# Reading a nanobody interface on a polyketide cyclase

The surface this nanobody covers is made of loops and an adjoining helix on a polyketide cyclase from Actinomycetospora. It mixes glycines, prolines and greasy side chains with several arginines.

The target sequence: MKESISIAAPVSTVVGVVSDLENPDRWANEAKAAEVQAHDADGRPSSIKVTLGAVGFRTTATYEVAYTDSSVTLTCSGDGGRLIRSSVITYEAAESGEGTELTMTSTMEVTVPVPEWGLERAMTRSARKNLESVRKDAEGAGGS

The starting nanobody: EVQLVESGGGLVQAGGSLRLSCVASGITLGGNLLAWYRQPPGNERDWVATILGDGTAYADSVKGRFTVSRDNAKNTLYLQMNSLEPEDTATYYCWDAYYDIWGQGTLVTVSS

Backbone model:
Amino acid sequence: MKESISIAAPVSTVVGVVSDLENPDRWANEAKAAEVQAHDADGRPSSIKVTLGAVGFRTTATYEVAYTDSSVTLTCSGDGGRLIRSSVITYEAAESGEGTELTMTSTMEVTVPVPEWGLERAMTRSARKNLESVRKDAEGAGGS
Amino acid sequence: EVQLVESGGGLVQAGGSLRLSCVASGITLGGNLLAWYRQPPGNERDWVATILGDGTAYADSVKGRFTVSRDNAKNTLYLQMNSLEPEDTATYYCWDAYYDIWGQGTLVTVSS
Repeated sequence: MKESISIAAPVSTVVGVVSDLENPDRWANEAKAAEVQAHDADGRPSSIKVTLGAVGFRTTATYEVAYTDSSVTLTCSGDGGRLIRSSVITYEAAESGEGTELTMTSTMEVTVPVPEWGLERAMTRSARKNLESVRKDAEGAGGS
Repeated sequence: EVQLVESGGGLVQAGGSLRLSCVASGITLGGNLLAWYRQPPGNERDWVATILGDGTAYADSVKGRFTVSRDNAKNTLYLQMNSLEPEDTATYYCWDAYYDIWGQGTLVTVSS
């Protein structure tokens, strides 16, 4: 799936929100629990273990995290718990006028047969909710 | 107490129909990923059908003959099985992937 949202905040603020994997509750309301497993050389989370429940199943998966100045990529390829074979989630921020266009992309392979269109729709709905939460946090962080 | 209870199995002649029910208690099925599996005698448990939201998927061997559905008001998952064949003989299980729980199974026997 691929979804975008317009955010009235600078790119650096938006990237800061989606990079905050120490406190994902603030912006990732479908992440039931998260535990940072490792940090990179810059002190940012580089591996997280997260319990997911947004697409009709619940599982705990470990994601490796990579950052650029404008993006965060989370990759699960080995420890997706009982149901995730692989998953890649990318948040990518781009300047759009005085604000930011944030694009979330997500691919997921599951270990059980699922209706592909139904899974895609569930992932899209979850992504829209997540992007709205990011917008709320990013615009609130810039405001008073 | 959290459980899934299947019912509706039995002995049926080839070409016949059965409807299986899976009633949940202690949990709400809602929009969860729900599935039917079956275990033929002496074999592994095989996937039959899945429902996720409005989407459904079926094993090739049952497409066009079986229909999975959910009634949220009754907290019940159904499997309508038409044009039954002897190869459909198995114990049928329902599964809720959100809670990772299974029912006890209901036996379907299709005689030739």

Every complex here is a computer model, and every binding outcome is a prediction drawn from it rather than a measurement. Substitutions are always in the nanobody, numbered sequentially instead of by an antibody scheme. Each candidate is compared with the parent sequence, the best design up to that point.

## 1. Is Leu33Met with Gly53Asp an upgrade?

No, it is a predicted downgrade. In CDR1, Met33 keeps leucine's backbone hydrogen bond to target Gly56 but trades target Val114 for Phe57. In CDR2, Asp53 finds no steady partner, although neighbouring Asp54 gains a salt bridge to target Arg125. These contacts don't explain the decline.

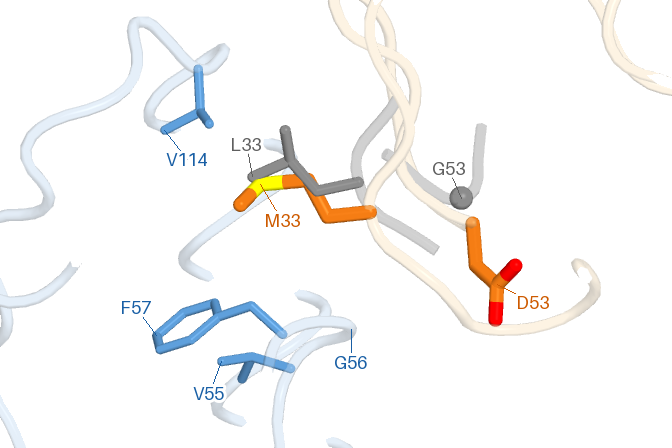
Leu33Met and Gly53Asp, with old side chains gray, new ones orange, and target Gly56, Phe57 and Val114 blue. Dashes in these pictures mark polar contacts in a single prediction; only those that persist from model to model count as bonds in the text.

## 2. What verdict does Gly31Phe with Thr50Trp get?

Very unfavourable: predicted binding drops sharply, with no reliable pose. The parent's Thr50, in CDR2, hydrogen-bonds to the backbone of target Pro113 and rests against Pro115, while Gly31 only brushes the target. Tryptophan removes that hydroxyl, and either new ring may crowd the interface.

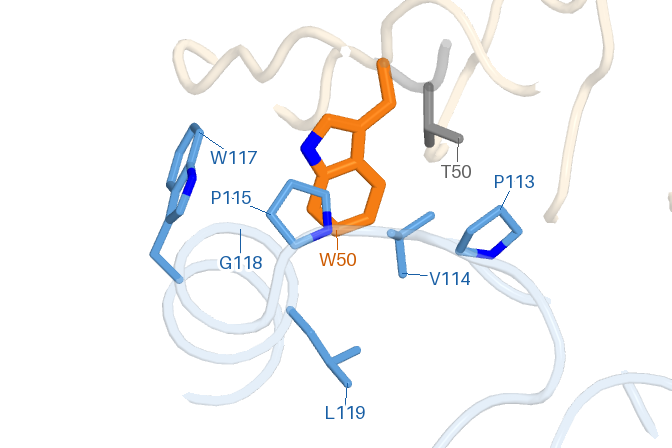
Thr50Trp beside target Pro113, Val114 and Pro115.

## 3. Before ordering Leu33Ile with Ala57Gly, should we expect it to hurt binding?

Yes, badly; the model cannot place it with confidence. The parent's Leu33 lies against target Gly56 and Val114, and its Ala57 against target Pro115. Isoleucine's branch near the backbone may fit poorly, while glycine gives up the methyl group facing the proline.

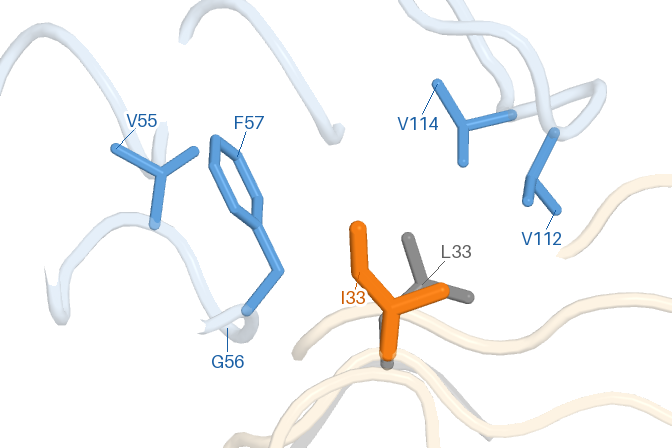
Leu33Ile near target Gly56, Phe57 and Val114.

## 4. Does Asn32Tyr with Thr56Tyr improve on the parent?

No, the prediction is a step down. Like the residues they replace, the tyrosines merely graze target Gly56 and Pro115. Binder Asp54 gains a salt bridge to target Arg121, but binder Tyr98 loses its packing on target Gly56, which may outweigh it.

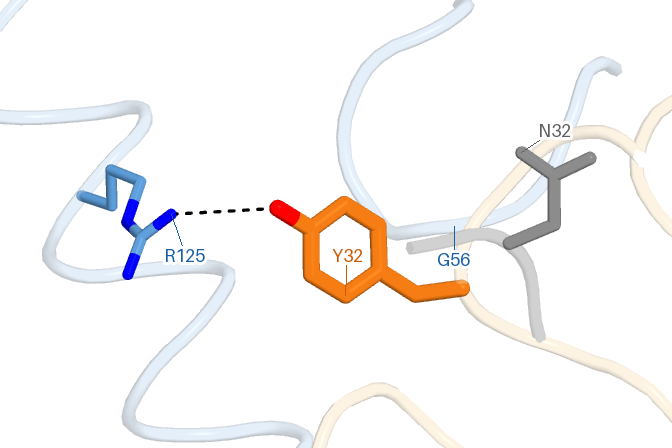
Asn32Tyr with target Gly56 and Arg125.

## 5. How does Leu33Gly with Leu52Ala rate?

Predicted binding falls steeply, and no convincing complex forms. In CDR2, the parent's Leu52 covers target Pro115 and Leu119, close to where Leu33 meets target Val114. Trimming both leucines probably leaves this hydrophobic patch uncovered.

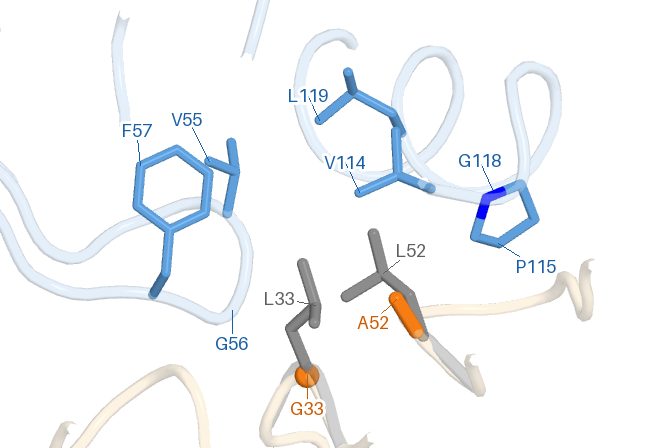
Leu33Gly and Leu52Ala laid onto the parent's pose, near target Val114, Pro115 and Leu119.

## 6. Would Ala97Tyr with Tyr98Ser cost us any binding?

Yes, a great deal by prediction, leaving the pose uncertain. In CDR3, the parent's Tyr98 lies across target Gly53, Gly56, Phe57 and Arg58, whereas Ala97 makes only glancing contact. Glycine-rich loops let a flat ring come close, and a tyrosine one position earlier may be unable to substitute.

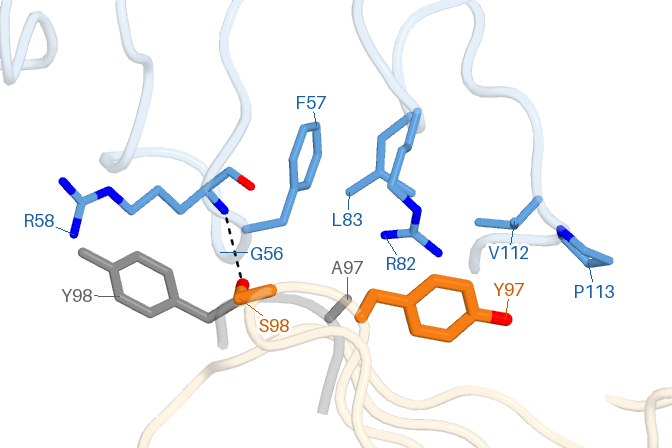
Ala97Tyr and Tyr98Ser near target Gly56, Phe57, Arg58 and Leu83.

## 7. Is Leu33Met with Thr56Arg an upgrade?

Yes, a predicted upgrade, and it becomes the parent sequence. Met33 keeps the backbone bond to target Gly56 and now packs against both Phe57 and Val114. Arg56, like threonine, hardly reaches target Pro115. Methionine's flexibility may suit this spot, but it also appears in the losing first candidate, so it cannot take sole credit.

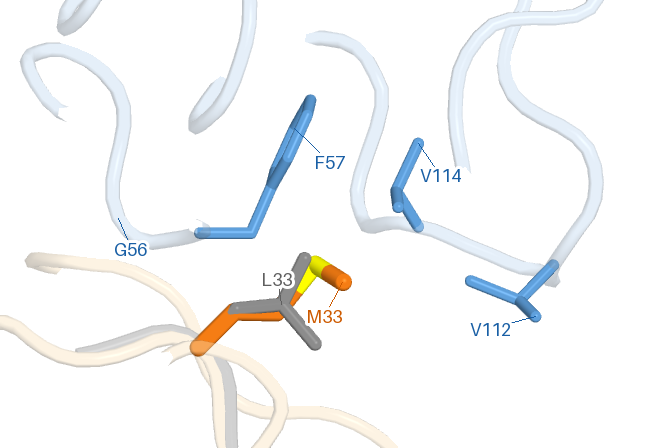
Leu33Met among target Gly56, Phe57 and Val114.

## 8. What is the verdict on Leu52Trp with Tyr98Trp?

Strongly unfavourable for predicted binding, with no dependable pose. Binder Leu52 now fits against target Pro115, Gly118 and Leu119, and Tyr98 still spans the target's glycine-rich loop. Tryptophan may be too bulky for either site.

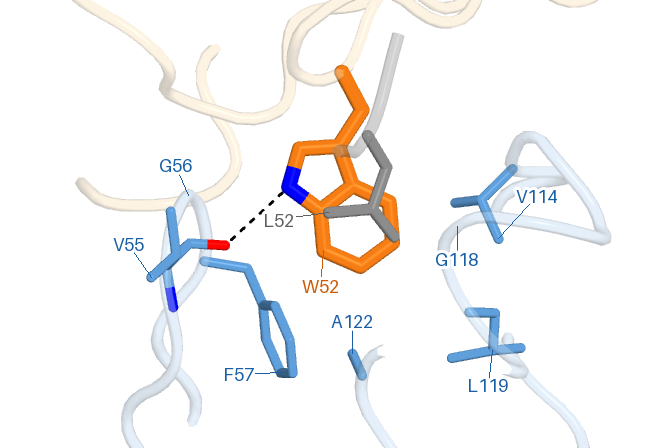
Leu52Trp near target Val114, Gly118 and Leu119.

## 9. Before Thr50Asp with Asp100Ser goes on the order sheet, does it hurt?

Yes, predicted binding suffers heavily, and the model finds no settled arrangement. Aspartate at 50 would bring a negative charge beside the backbone carbonyl of target Pro113, a likely mismatch. Serine at 100 cannot make the parent's CDR3 salt bridge to target Arg82.

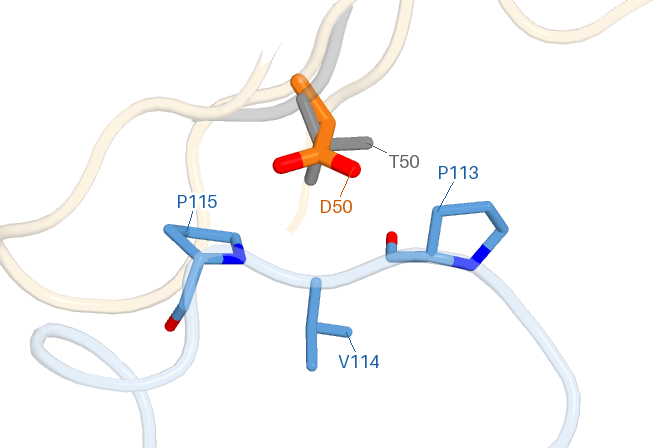
Thr50Asp laid onto the parent's pose, beside target Pro113, Val114 and Pro115.

## 10. Is Leu52Ala with Tyr98Phe a step up?

No, it is a large predicted step down, without a trustworthy pose. Phenylalanine keeps the ring that meets target Phe57 and Arg58, losing just the hydroxyl. Alanine probably falls short of target Leu119, but either substitution could be responsible.

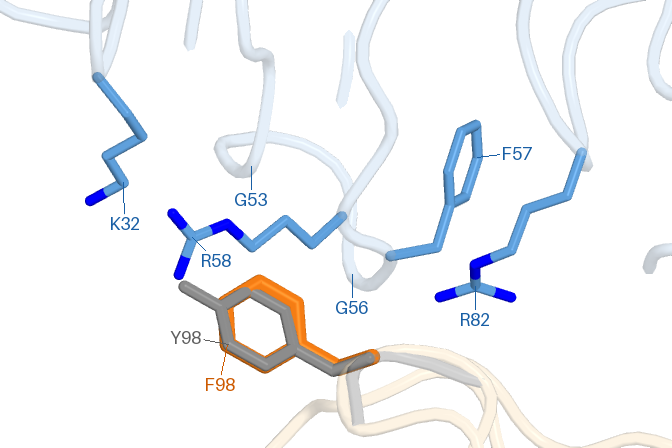
Tyr98Phe laid onto the parent's pose, near target Gly53, Gly56, Phe57 and Arg58.

## 11. How should we judge Ala97Gln with Tyr98Phe?

Predicted binding is far weaker, and the placement is unresolved. The parent's Ala97 hydrogen-bonds through its backbone to target Arg82, and a longer side chain might disturb that. A second loss with Phe98 hints that tyrosine's hydroxyl matters, though neither candidate isolates it.

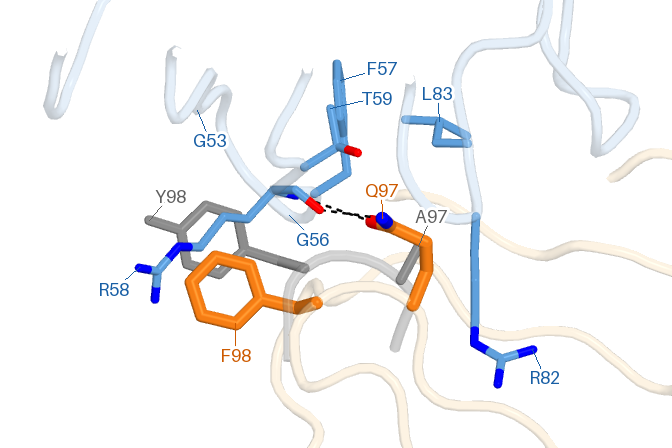
Ala97Gln and Tyr98Phe near target Phe57, Arg58, Arg82 and Leu83.

## 12. Does Arg56Ser with Asp100Gly harm binding?

Yes, the predicted harm is large. Ser56 skims target Pro115 as arginine does, but Gly100 loses both the packing and the salt bridge with target Arg82. Binder Ala97 also loses its bond to that arginine, and Thr50 its packing on target Pro115. Asp100 thus seems to steady more than its own contact.

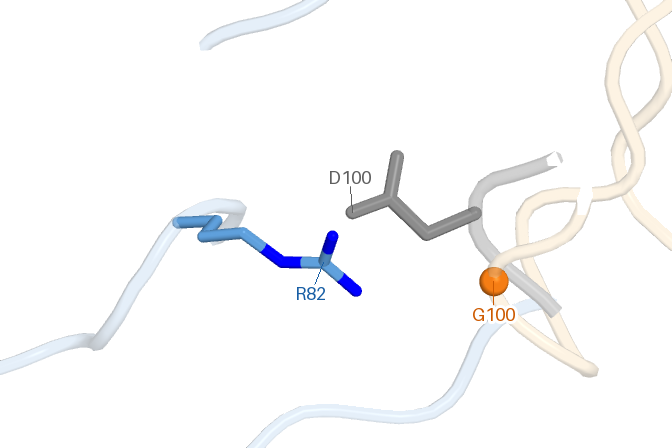
Asp100Gly beside target Arg82.

## 13. Is Leu52Tyr with Tyr98Arg an upgrade?

No, a major predicted downgrade, with no credible pose. Tyrosine may overfill leucine's place against target Gly118 and Leu119. Arginine at 98 replaces a flat ring with a positive charge that target Arg58 could repel.

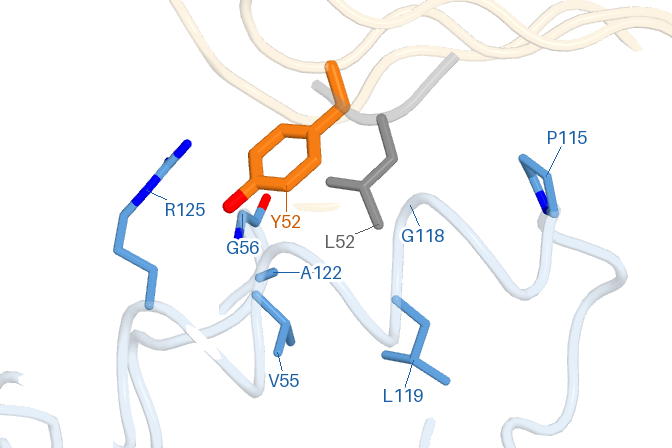
Leu52Tyr near target Pro115, Gly118, Leu119 and Ala122.

## 14. What verdict does Trp95Arg with Tyr98Gln earn?

Very unfavourable: modelled binding plunges and the pose is lost. The parent's Trp95, in CDR3, packs against target Leu83 and Val112, greasy partners ill suited to a charge. Glutamine also removes the ring at 98, so the loss probably reflects reduced aromatic packing.

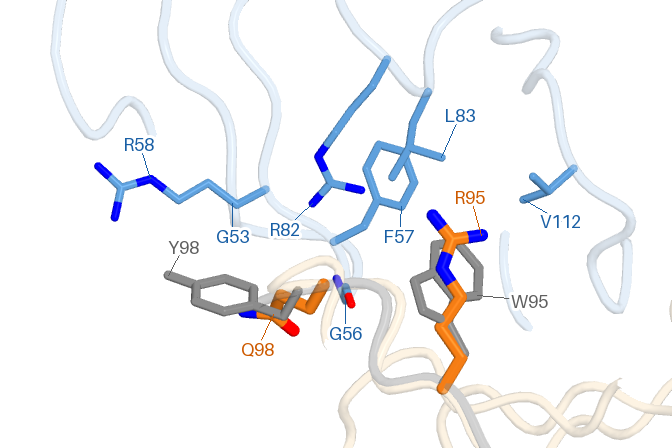
Trp95Arg and Tyr98Gln laid onto the parent's pose, near target Phe57, Arg58, Leu83 and Val112.

## 15. Before ordering Gly31Lys with Asn32Phe, should we expect weaker binding?

Yes, much weaker in the model, which cannot seat the binder reliably. Both parent residues only brush target Gly56, so lost contacts don't explain it. CDR1 may need glycine or asparagine here to hold its shape.

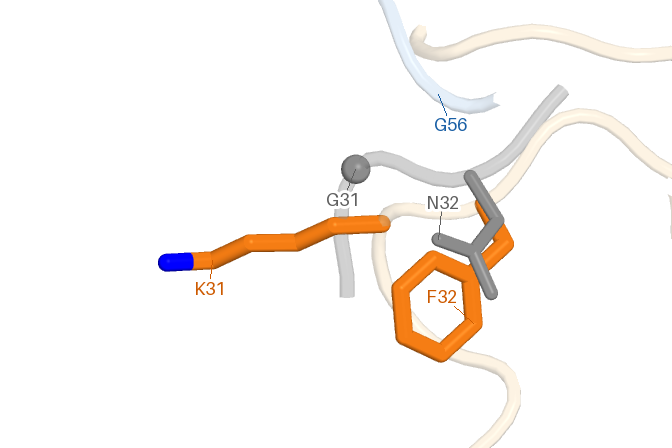
Gly31Lys and Asn32Phe near target Gly56.

## 16. Does Tyr98Leu with Asp100Ser make a better binder?

No, the prediction is far worse, with no firm pose. Leucine lacks the flat face that tyrosine presents to target Gly56 and Phe57, and serine lacks the charge for target Arg82. Both losses plausibly loosen CDR3.

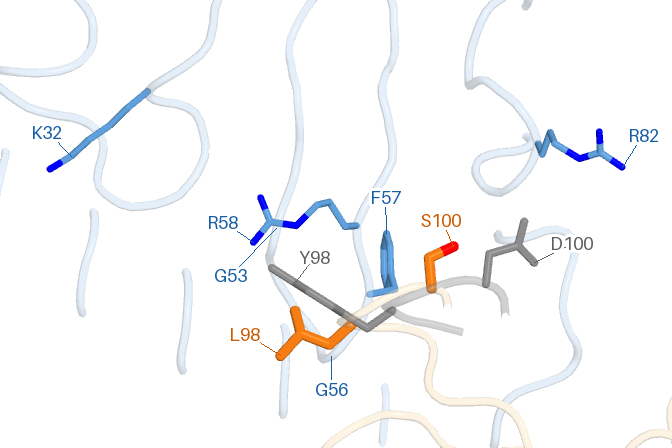
Tyr98Leu and Asp100Ser near target Gly56, Phe57, Arg58 and Arg82.

## 17. What is the verdict on Gly53Asp with Asp54Gly?

Favourable: predicted binding rises, and this becomes the parent sequence. Binder Gly54 gives up the salt bridge to target Arg121. But position 53, previously without a steady partner, now packs against Gly118, Arg121 and Ala122 on the target helix. Asp53 also hydrogen-bonds through its backbone to target Arg121, bonds to the backbone of Ala122, and forms a salt bridge with Arg125.

In the first candidate, Asp53 makes no lasting contact with Asp54 beside it. Glycine may free the loop to turn, or remove a competing charge, although the two candidates also differ at binder position 56.

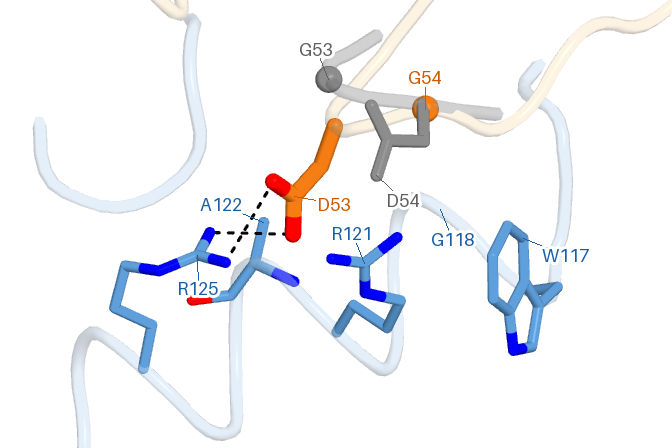
Gly53Asp and Asp54Gly beside target Gly118, Arg121, Ala122 and Arg125.

## 18. Would Leu52Ile with Ala97Gln hurt binding?

Yes, severely by prediction, and no clear pose emerges. Isoleucine matches leucine's size, but its branching may suit target Pro115, Gly118 and Leu119 less well. Glutamine may crowd a spot where alanine just grazes target Phe57, Arg58 and Leu83.

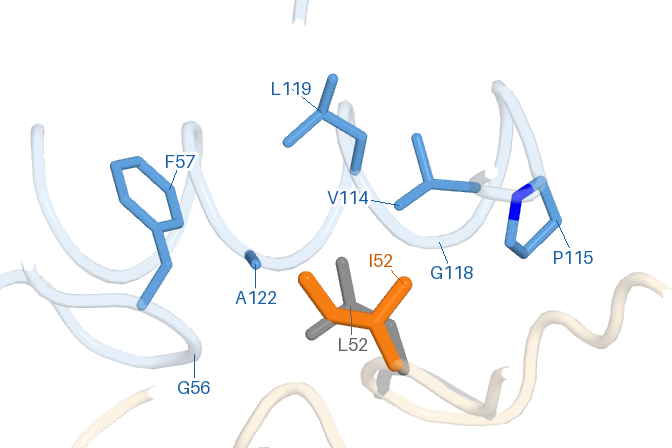
Leu52Ile near target Pro115, Gly118 and Leu119.

## What the target wants

The best design is candidate 17, carrying Leu33Met, Gly53Asp, Asp54Gly and Thr56Arg. It is predicted to bind far better than the starting nanobody, though its modelled interface is only moderately confident.

Its sequence: EVQLVESGGGLVQAGGSLRLSCVASGITLGGNMLAWYRQPPGNERDWVATILDGGRAYADSVKGRFTVSRDNAKNTLYLQMNSLEPEDTATYYCWDAYYDIWGQGTLVTVSS

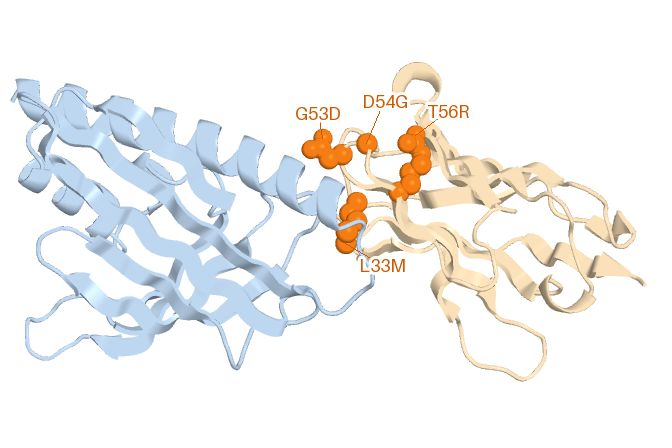
The final complex, with the target pale blue, the binder pale orange and the changed side chains as orange spheres.

The predictions favor close hydrophobic cover of the target's loops. Binder Met33 meets Phe57 and Val114, Trp95 meets Leu83 and Val112, and Tyr98 lies over the glycine-rich loop. Around target Pro113 and Pro115, they favor the binder's framework Trp47, a hydrogen-bonding Thr50, a small Ala57 and leucine at 52.

They also favor well-placed acids facing the target's arginines: binder Asp100 for Arg82, and Asp53, with glycine following it, for Arg125. Binder Arg56 is retained without an evident contact role.

Candidates that replace Thr50, Leu52, Trp95, Tyr98 or Asp100, or enlarge Gly31, Asn32 or Ala97, all fare worse in the models. Those substitutions always come in pairs, so treat them as changes to avoid without assuming that each is harmful alone.